Client: I have two sequences to work from. The target is a bacterial HTH arsR-type domain-containing protein: MENIVDIMKALSDETRLRIINLLFIKDLCVCDIVETLEITQTKASRHLKYLKNAGLVEDRKKAQWVYYSAVRNTNNKFIDSLIHENIRSKEPYKSDLSNLEAWIIRKDIECD
The binder is a nanobody, and this is the starting design: QVQLQESGGGLVQAGGSLRLSCAKSGRGFSTLITGWFRQAPGKEREFVAAILWDLGSTNYADSVKGRFTILRDKGMNTAYLQMNSLEPEDTAVYYCAAEMRDDSTGDYRKFWGQGTQVTVSS

Modelled complex:
């Protein structure tokens, strides 16, 4: 059940906006988010659950890992514009993408 | 199958410039990130620079900021590393790497080139 009020509430948090911004680049596991944003695993997991309950994120199991992806459909298309046109050029979101790219290309193993 | 081919290495005097190229070939994969690493004799391979392929956002190691620029040409499927103000400490084999998505499975894989030697003489 994805209504606009629940979506707007989910997006009304800086940490959740930072997470969504990353997930629009690549599907990530919790440790990718922890390393990139420098937040605790507990905080990352809590916000991911909130985003999932709002229908903005979904998870899938791949081997022993849980990966999260941004839900991209016609109902969420305005989020794409919000991210690309309104937040990605601003801090902390700009630095978050730079840190994500460095983390992803440098890491040798998947997250736990 | 994906191949990454580096070129443009060579010998240069300190203070000089070189431009490395990394051409990607192969079907069925989409580039997410391309990066450059380097390895000097007896040292561990270290990160130099990376670029998000679609957005063009860049990241640099502190040791090369202001001197090196990573660029991409999406049409030629090629990344570049412009290296200015070269120092003897920049002497290394430079490797291209790419994080890529398999278009058929959605899985991500990392690919490496064979490396190109850069030698900076004093």
């Amino acid at each position: 059940m994805e209504n606009i009020v629940d979506i707007m509430k989910a997006l009304s948090d800086e940490t959740r906006l930072r997470i969504i911004n990353l997930l629009f680049i690549k599907d990530l596991c919790v440790c990718d988010i922890v390393e990139t944003l420098e937040i605790t695993q507990t905080k990352a997991s809590r916000h991911l659950k909130y985003l999932k309950n709002a229908g903005l994120v979904e998870d899938r199991k791949k081997a022993q890992w849980v990966y999260y992806s941004a839900v991209r459909n016609t109902n969420n298309k305005f989020i794409d514009s919000l991210i690309h046109e309104n937040i990605r050029s601003k801090e902390p979101y700009k630095s978050d993408l730079s840190n994500l790219e460095a983390w992803i290309i440098r890491k040798d193993i998947e997250c736990d | 199958q994906v191949q990454l081919q580096e070129s443009g290495g060579g010998l240069v005097q300190a203070g000089g410039s070189l431009r490395l190229s990394c051409a990607k070939s192969g079907r069925g994969f989409s580039t997410l990130i391309t990066g450059w690493f380097r390895q000097a004799p007896g040292k561990e391979r270290e990160f130099v620079a990376a670029i998000l392929w679609d957005l063009g956002s860049t990241n640099y190691a502190d040791s090369v900021k202001g001197r090196f620029t990573i660029l991409r040409d999406k049409g030629m499927n090629t990344a570049y590393l412009q290296m200015n103000s070269l120092e003897p400490e920049d002497t290394a084999v430079y490797y291209c790497a790419a994080e890529m998505r398999d278009d058929s499975t959605g899985d991500y894989r990392k690919f490496w080139g064979q490396g190109t030697q850069v030698t900076v003489s004093s």
Where on the target does it sit?

Consultant: Mostly on the stretch from L97 to K107, a helix running into a loop. It also reaches I25, K26 and D27, plus K62 on a strand and R88. That surface mixes greasy residues (I25, I104, I105) with charged ones (K26, K62, E101, R106). The nanobody meets it with all three CDR loops and two framework phenylalanines, F37 and F47. Everything we discuss here, structures and binding effects alike, is computed, and none of it has been measured.

Client: Start with K110F, in CDR3. What is its impact on binding strength?

Consultant: Predicted binding strength decreases, and by a lot, so the starting design remains the best design so far. In that design, the binder's K110 side chain hydrogen-bonds to the backbone of the target's I105 and K107 and lies against I105. With F110 the model can't settle on a way of docking, so there are no new contacts to read. A likely reason is that phenylalanine is greasy enough for I105 but can't make lysine's hydrogen bonds.

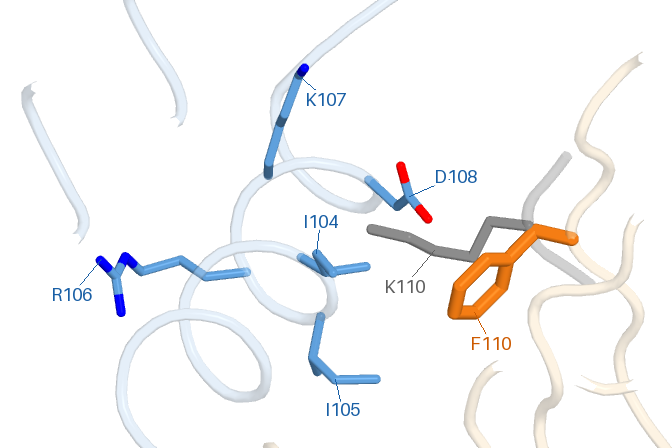
K110F in close-up, with the old side chain in gray, the new one in orange and the target's I104, I105, R106, K107 and D108 in blue. Here and below, any dashes link polar atoms that lie close in one sampled model; only those that persist from model to model count as bonds in the text.

Client: Next is Y108R, also in CDR3. Does it tighten or loosen the modelled complex?

Consultant: It loosens it, by a large margin in the prediction, and the swap is dropped. The binder's Y108 rests on the target's K26. R108 gives no dependable docked arrangement. Arginine puts a positive charge where the neighbour is already a positive lysine, so repulsion is the probable problem.

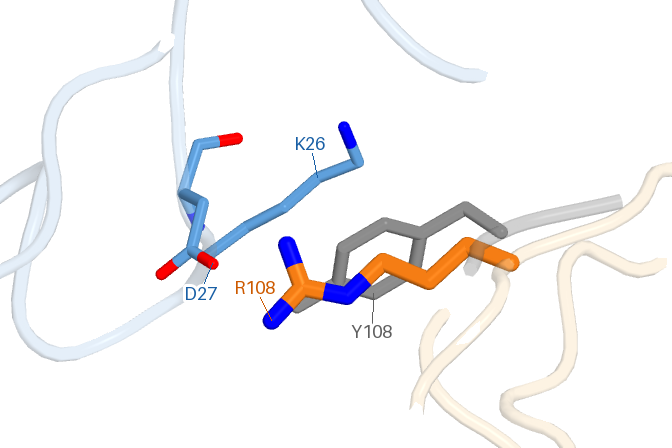
Y108R laid onto the earlier design's pose, near the target's K26 and D27.

Client: Then N59G in CDR2. Positive, negative or null for affinity?

Consultant: Negative, most likely, and plainly so; the starting design stays in place. The binder's N59 is busy: its side chain hydrogen-bonds to S98, both side chain and backbone, and it touches S98, E101 and A102, while its own backbone bonds to E101. G59 keeps only that last backbone bond. Glycine has no side chain to do the rest, which probably accounts for the loss.

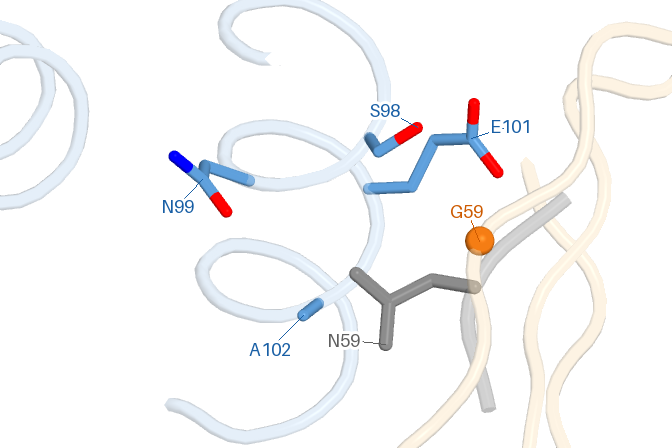
N59G beside the target's S98, N99, E101 and A102.

Client: What does L32R, in CDR1, do to binding strength?

Consultant: It is expected to decrease, and heavily, so L32 stays. The binder's L32 sits against the target's K26, and with R32 the model finds no pose it trusts. As with Y108R, the swap brings a positive charge up to a lysine, and that is the likeliest fault.

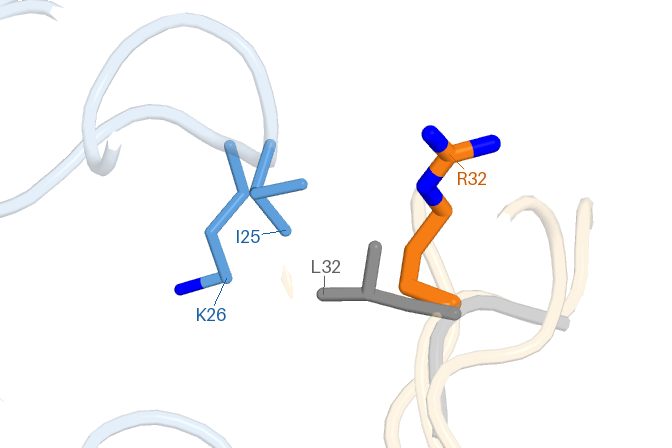
L32R near the target's I25 and K26.

Client: One position along, I33T. Tighter or looser?

Consultant: Looser, according to the model, by a clear amount, and the design is left unchanged. The binder's I33 covers the target's E101, I104 and I105. T33 touches only E101. L32 picks up I104, but E99 loses its contact with K26. Threonine is smaller and more polar than isoleucine, so it is probably a poorer partner for two target isoleucines.

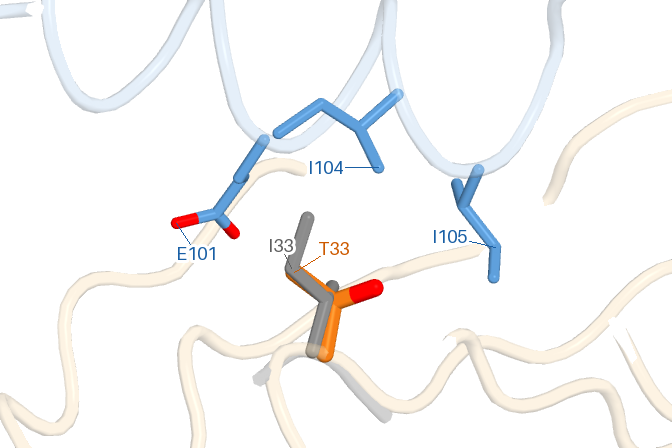
I33T facing the target's E101, I104 and I105.

Client: Back to position 59, this time with something big: N59Y. How do you rate it?

Consultant: Most likely negative, and strongly, so N59 is kept. All of the asparagine's contacts with the target's S98, E101 and A102 are in doubt, because the model has no settled pose for Y59. Tyrosine is far bulkier, and a side chain that size may simply not fit where asparagine does.

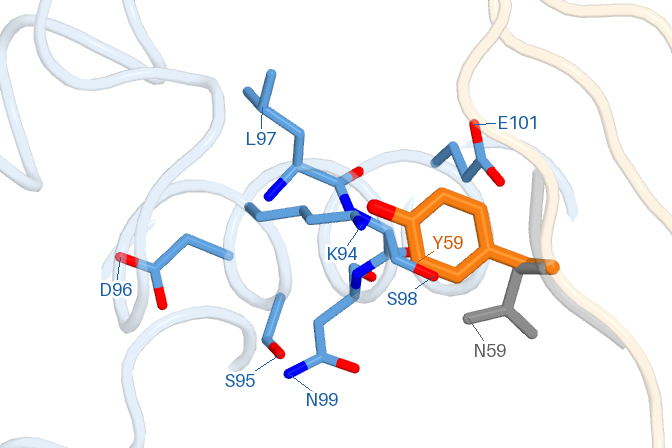
N59Y laid onto the earlier design's pose, among the target's K94 to N99 and E101.

Client: And L55V, also in CDR2?

Consultant: Predicted binding strength is about the same. With no gain to carry forward, L55 stays. The binder's L55 lies on the target's R88, whereas V55 only grazes I25, R88 and L97. Valine is a little shorter but just as greasy, so this spot seems to tolerate a modest trim.

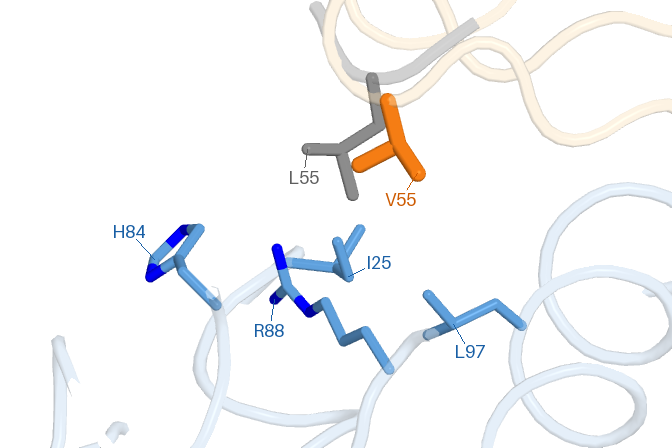
L55V near the target's I25, H84, R88 and L97.

Client: Position 59 again, with N59D. That is almost the same size. Does it tighten or loosen the complex?

Consultant: It loosens the modelled complex, plainly though not drastically, and is set aside. D59 still touches the target's S98 and E101, and its backbone still bonds to E101, but the side chain's hydrogen bonds to S98 are gone. Elsewhere, Y108 gains a bond to the backbone of D27 while E99 loses K26. Since the size barely changes, the new negative charge, close to the target's E101, is the natural suspect.

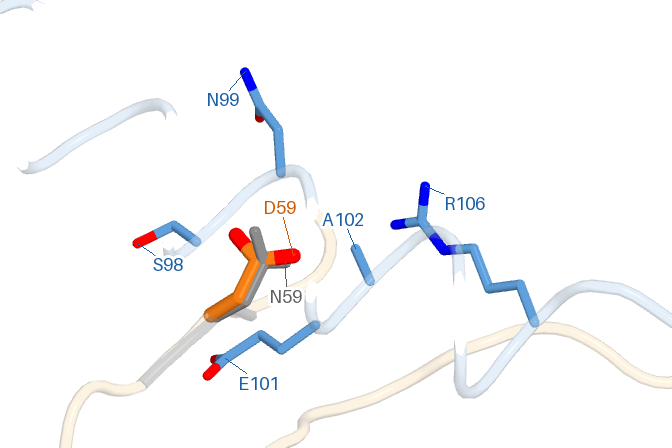
N59D beside the target's S98, N99, E101, A102 and R106.

Client: T34V, at the end of CDR1. Positive, negative or null?

Consultant: Positive, most likely, by a clear step. T34V is carried forward, and the design holding it becomes the best design so far. Neither T34 nor V34 has a steady contact with the target, so any effect has to be indirect. In the new model, F47 touches the target's A102, and Y108 rests on D27 and hydrogen-bonds to its backbone. Those gains fit a better grip, but the contacts don't show how position 34 would cause them.

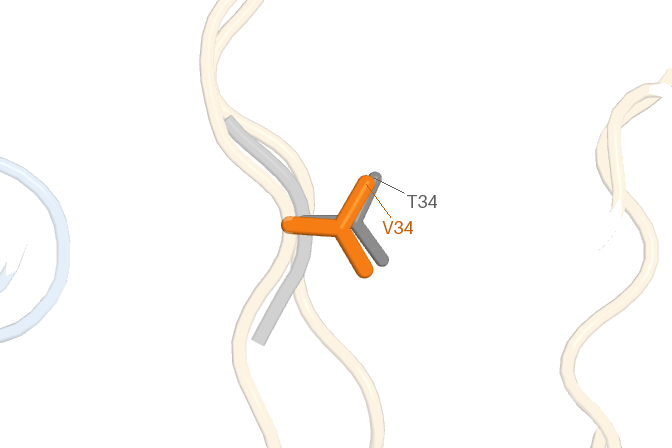
T34V, with no target residue close enough to be drawn.

Client: Working from that version, what about D107R in CDR3? What happens to binding strength?

Consultant: It is predicted to fall clearly, so D107 is retained. The binder's D107 forms a salt bridge with the target's K62. R107 places like charge beside K62 instead, though it does find a new salt bridge with the target's D112. Several CDR2 and framework contacts shift as well. The new partner apparently doesn't make up for turning an attraction into a repulsion.

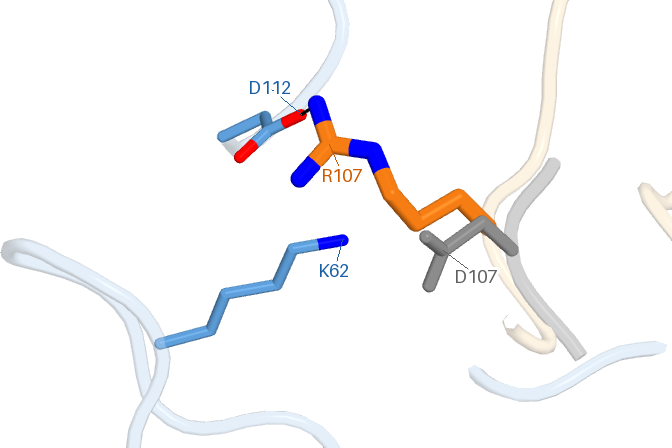
D107R between the target's K62 and D112.

Client: L32V keeps position 32 greasy. Tighter or looser?

Consultant: Looser in the prediction, by a clear amount, and L32 remains. V32 still touches the target's K26, so the direct contact looks much the same. The differences lie around it: I33 loses I104 and F47 loses A102, while L55 gains I25. Valine is shorter than leucine, and that lost reach may be what disturbs the neighbours.

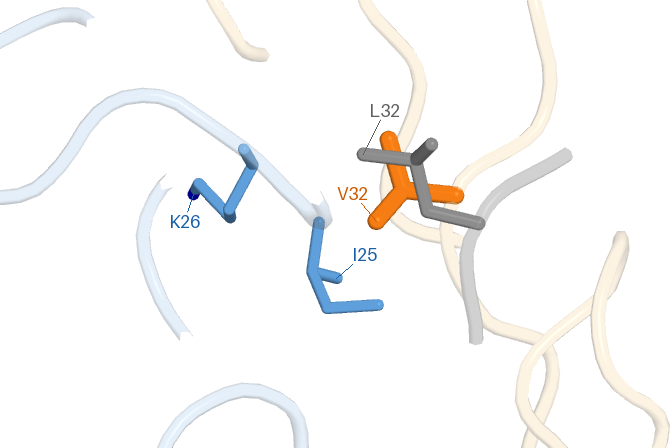
L32V near the target's I25 and K26.

Client: Y108H swaps one ring for another. How would you rate it?

Consultant: Negative, most likely, and by a large margin, so Y108 stays. H108 still touches the target's K26 and D27 and even hydrogen-bonds to K26, but it gives up tyrosine's bond to the backbone of D27. F47 also loses A102. An aromatic ring alone is evidently not enough here; tyrosine's larger ring with its hydroxyl seems to suit the spot better.

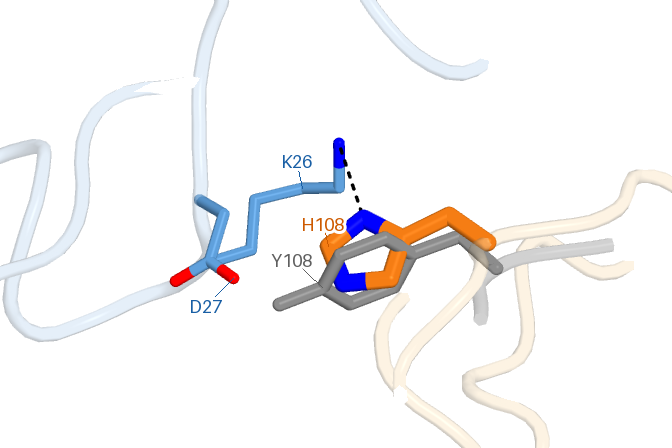
Y108H facing the target's K26 and D27.

Client: T58S, in CDR2, is a very small change. What is its impact?

Consultant: The model expects weaker binding, and plainly so, which leaves T58 in place. T58 works through its backbone, which hydrogen-bonds to the target's S98 and E101. S58 only skims those residues, and next to it N59 loses its bond to the S98 side chain. Serine lacks threonine's methyl group, and losing that bit of bulk may let this strip of CDR2 shift.

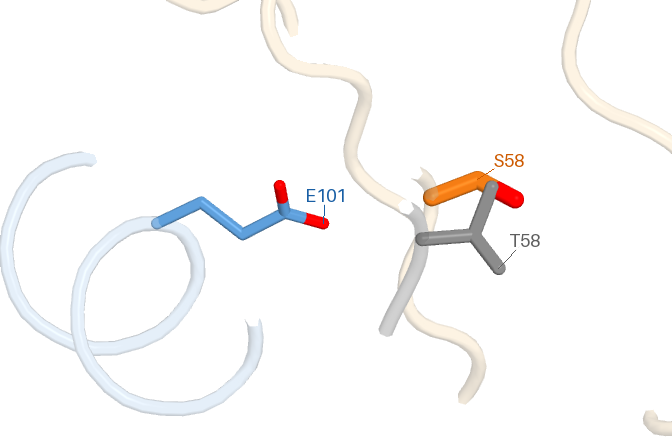
T58S beside the target's E101.

Client: G35K, right after CDR1's V34. Does it tighten or loosen things?

Consultant: It loosens the complex badly in the model, and G35 is kept. The binder's G35 just brushes the target's I105. K35 leaves the model without a convincing pose. Lysine is long and charged, and there is probably no room for it where glycine had no side chain at all.

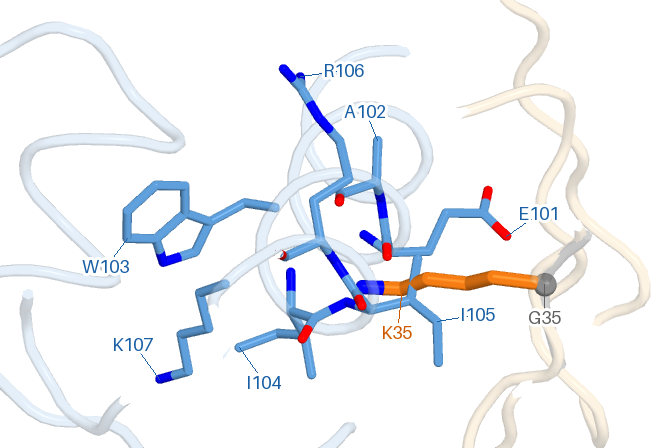
G35K laid onto the earlier design's pose, against the target's E101 to K107.

Client: Now that T34V is in, is K110F worth another look?

Consultant: Most likely negative again, and again strongly, so K110 survives a second time. This time there is a pose to read. F110 leaves the backbone of the target's I105 and K107 and lies against D108. F37 and F47 both lose R106, and the binder's E99 ends up near D108, like charge facing like. The earlier inference still holds: phenylalanine can't replace lysine's hydrogen bonds.

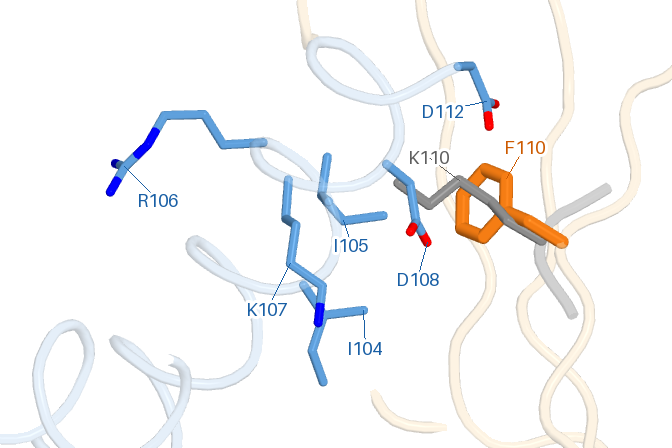
K110F in the design carrying T34V, near the target's I104 to D108 and D112.

Client: Position 32 once more, with L32M. What happens to binding strength?

Consultant: It is predicted to increase, by a clear step. L32M is kept alongside T34V, and the pair is now the best design so far. The contacts are little help in explaining it: M32 only lightly touches the target's I25 and K26. Elsewhere, N59's backbone bonds to E101 and D107 lies closer on K62, but I51 loses a backbone bond to E101 and K110 no longer rests on I105. Methionine is greasy like leucine, but longer and more flexible, which may suit this edge.

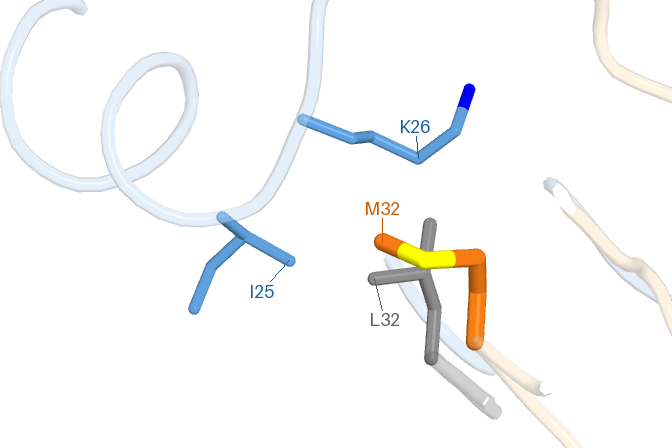
L32M near the target's I25 and K26.

Client: A50N, at the start of CDR2. Tighter or looser?

Consultant: Much looser in the prediction, so A50 stays. The binder's A50 sits snugly on the target's E101, and with N50 the model can't place the complex reliably. Asparagine is larger and more polar, and this close-packed spot probably has space for neither.

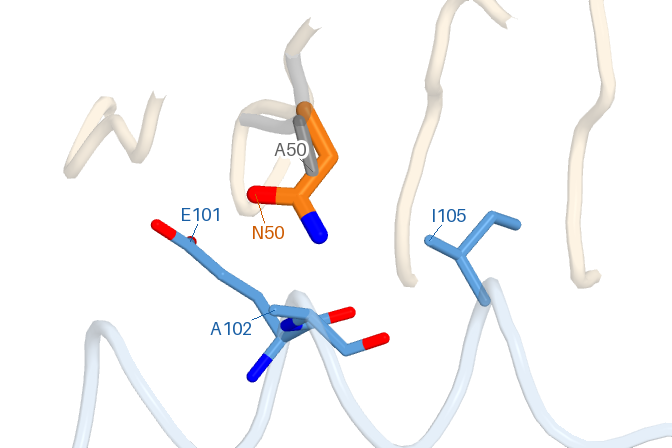
A50N laid onto the earlier design's pose, by the target's E101, A102 and I105.

Client: And E99D in CDR3, which keeps the charge but shortens the side chain. Your rating?

Consultant: Positive, most likely, by a clear step, so E99D joins T34V and L32M. The listed contacts don't explain it, because they are the same before and after: a salt bridge with the target's K26 and contact with I104. A shorter acid may simply hold the same partners more neatly, but that is a guess.

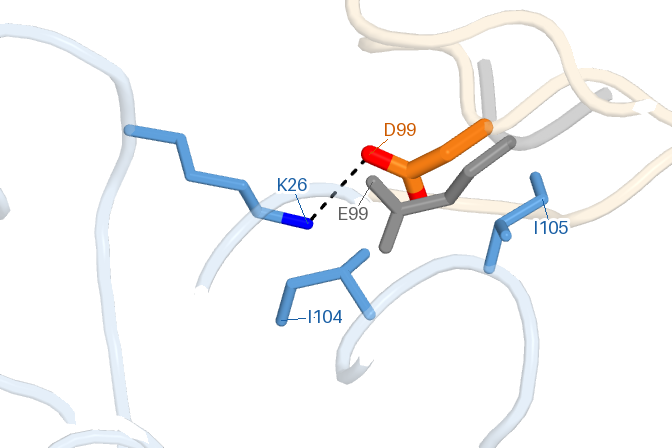
E99D near the target's K26, I104 and I105.

Client: So where does that leave us?

Consultant: With the overall best design, which carries T34V, L32M and E99D and is predicted to bind far more strongly than the start: QVQLQESGGGLVQAGGSLRLSCAKSGRGFSTMIVGWFRQAPGKEREFVAAILWDLGSTNYADSVKGRFTILRDKGMNTAYLQMNSLEPEDTAVYYCAADMRDDSTGDYRKFWGQGTQVTVSS

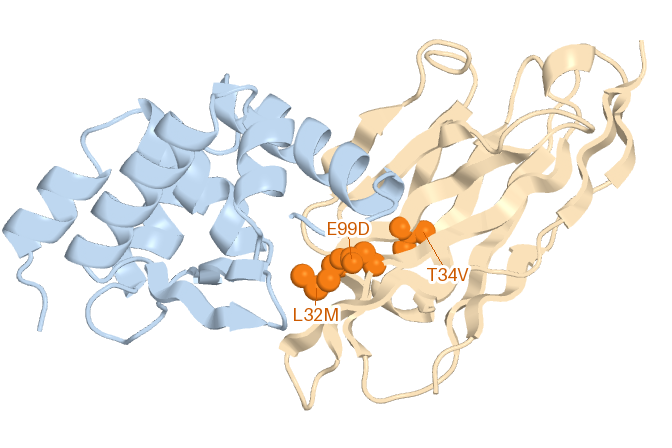
The whole final complex, with the target in pale blue, the binder in pale orange and the changed side chains as orange spheres.

Client: What does this target want from a binder, then?

Consultant: The predictions favor matching each patch of the surface with its own chemistry. Around K26 and D27, they favor tyrosine at 108, since arginine and histidine both do much worse, and a greasy, fairly long side chain at 32. Methionine beats leucine there, valine falls short and arginine is poor. An acid at 99 pairs with K26, with aspartate preferred to glutamate, and D107 answers K62. Added positive charge beside either lysine is best avoided.

Along the helix, N59 looks hard to replace: glycine, aspartate and tyrosine all lose ground. T58 is favored over serine, and I33 over threonine, against I104 and I105. Close to the helix, A50 and G35 should stay small. K110 should keep its hydrogen bonds to the backbone of I105 and K107, as phenylalanine fails there in two different backgrounds.

Position 55 is more forgiving, at least between leucine and valine. Valine at 34 is favored without touching the target, a reminder that contacts alone don't account for every predicted gain.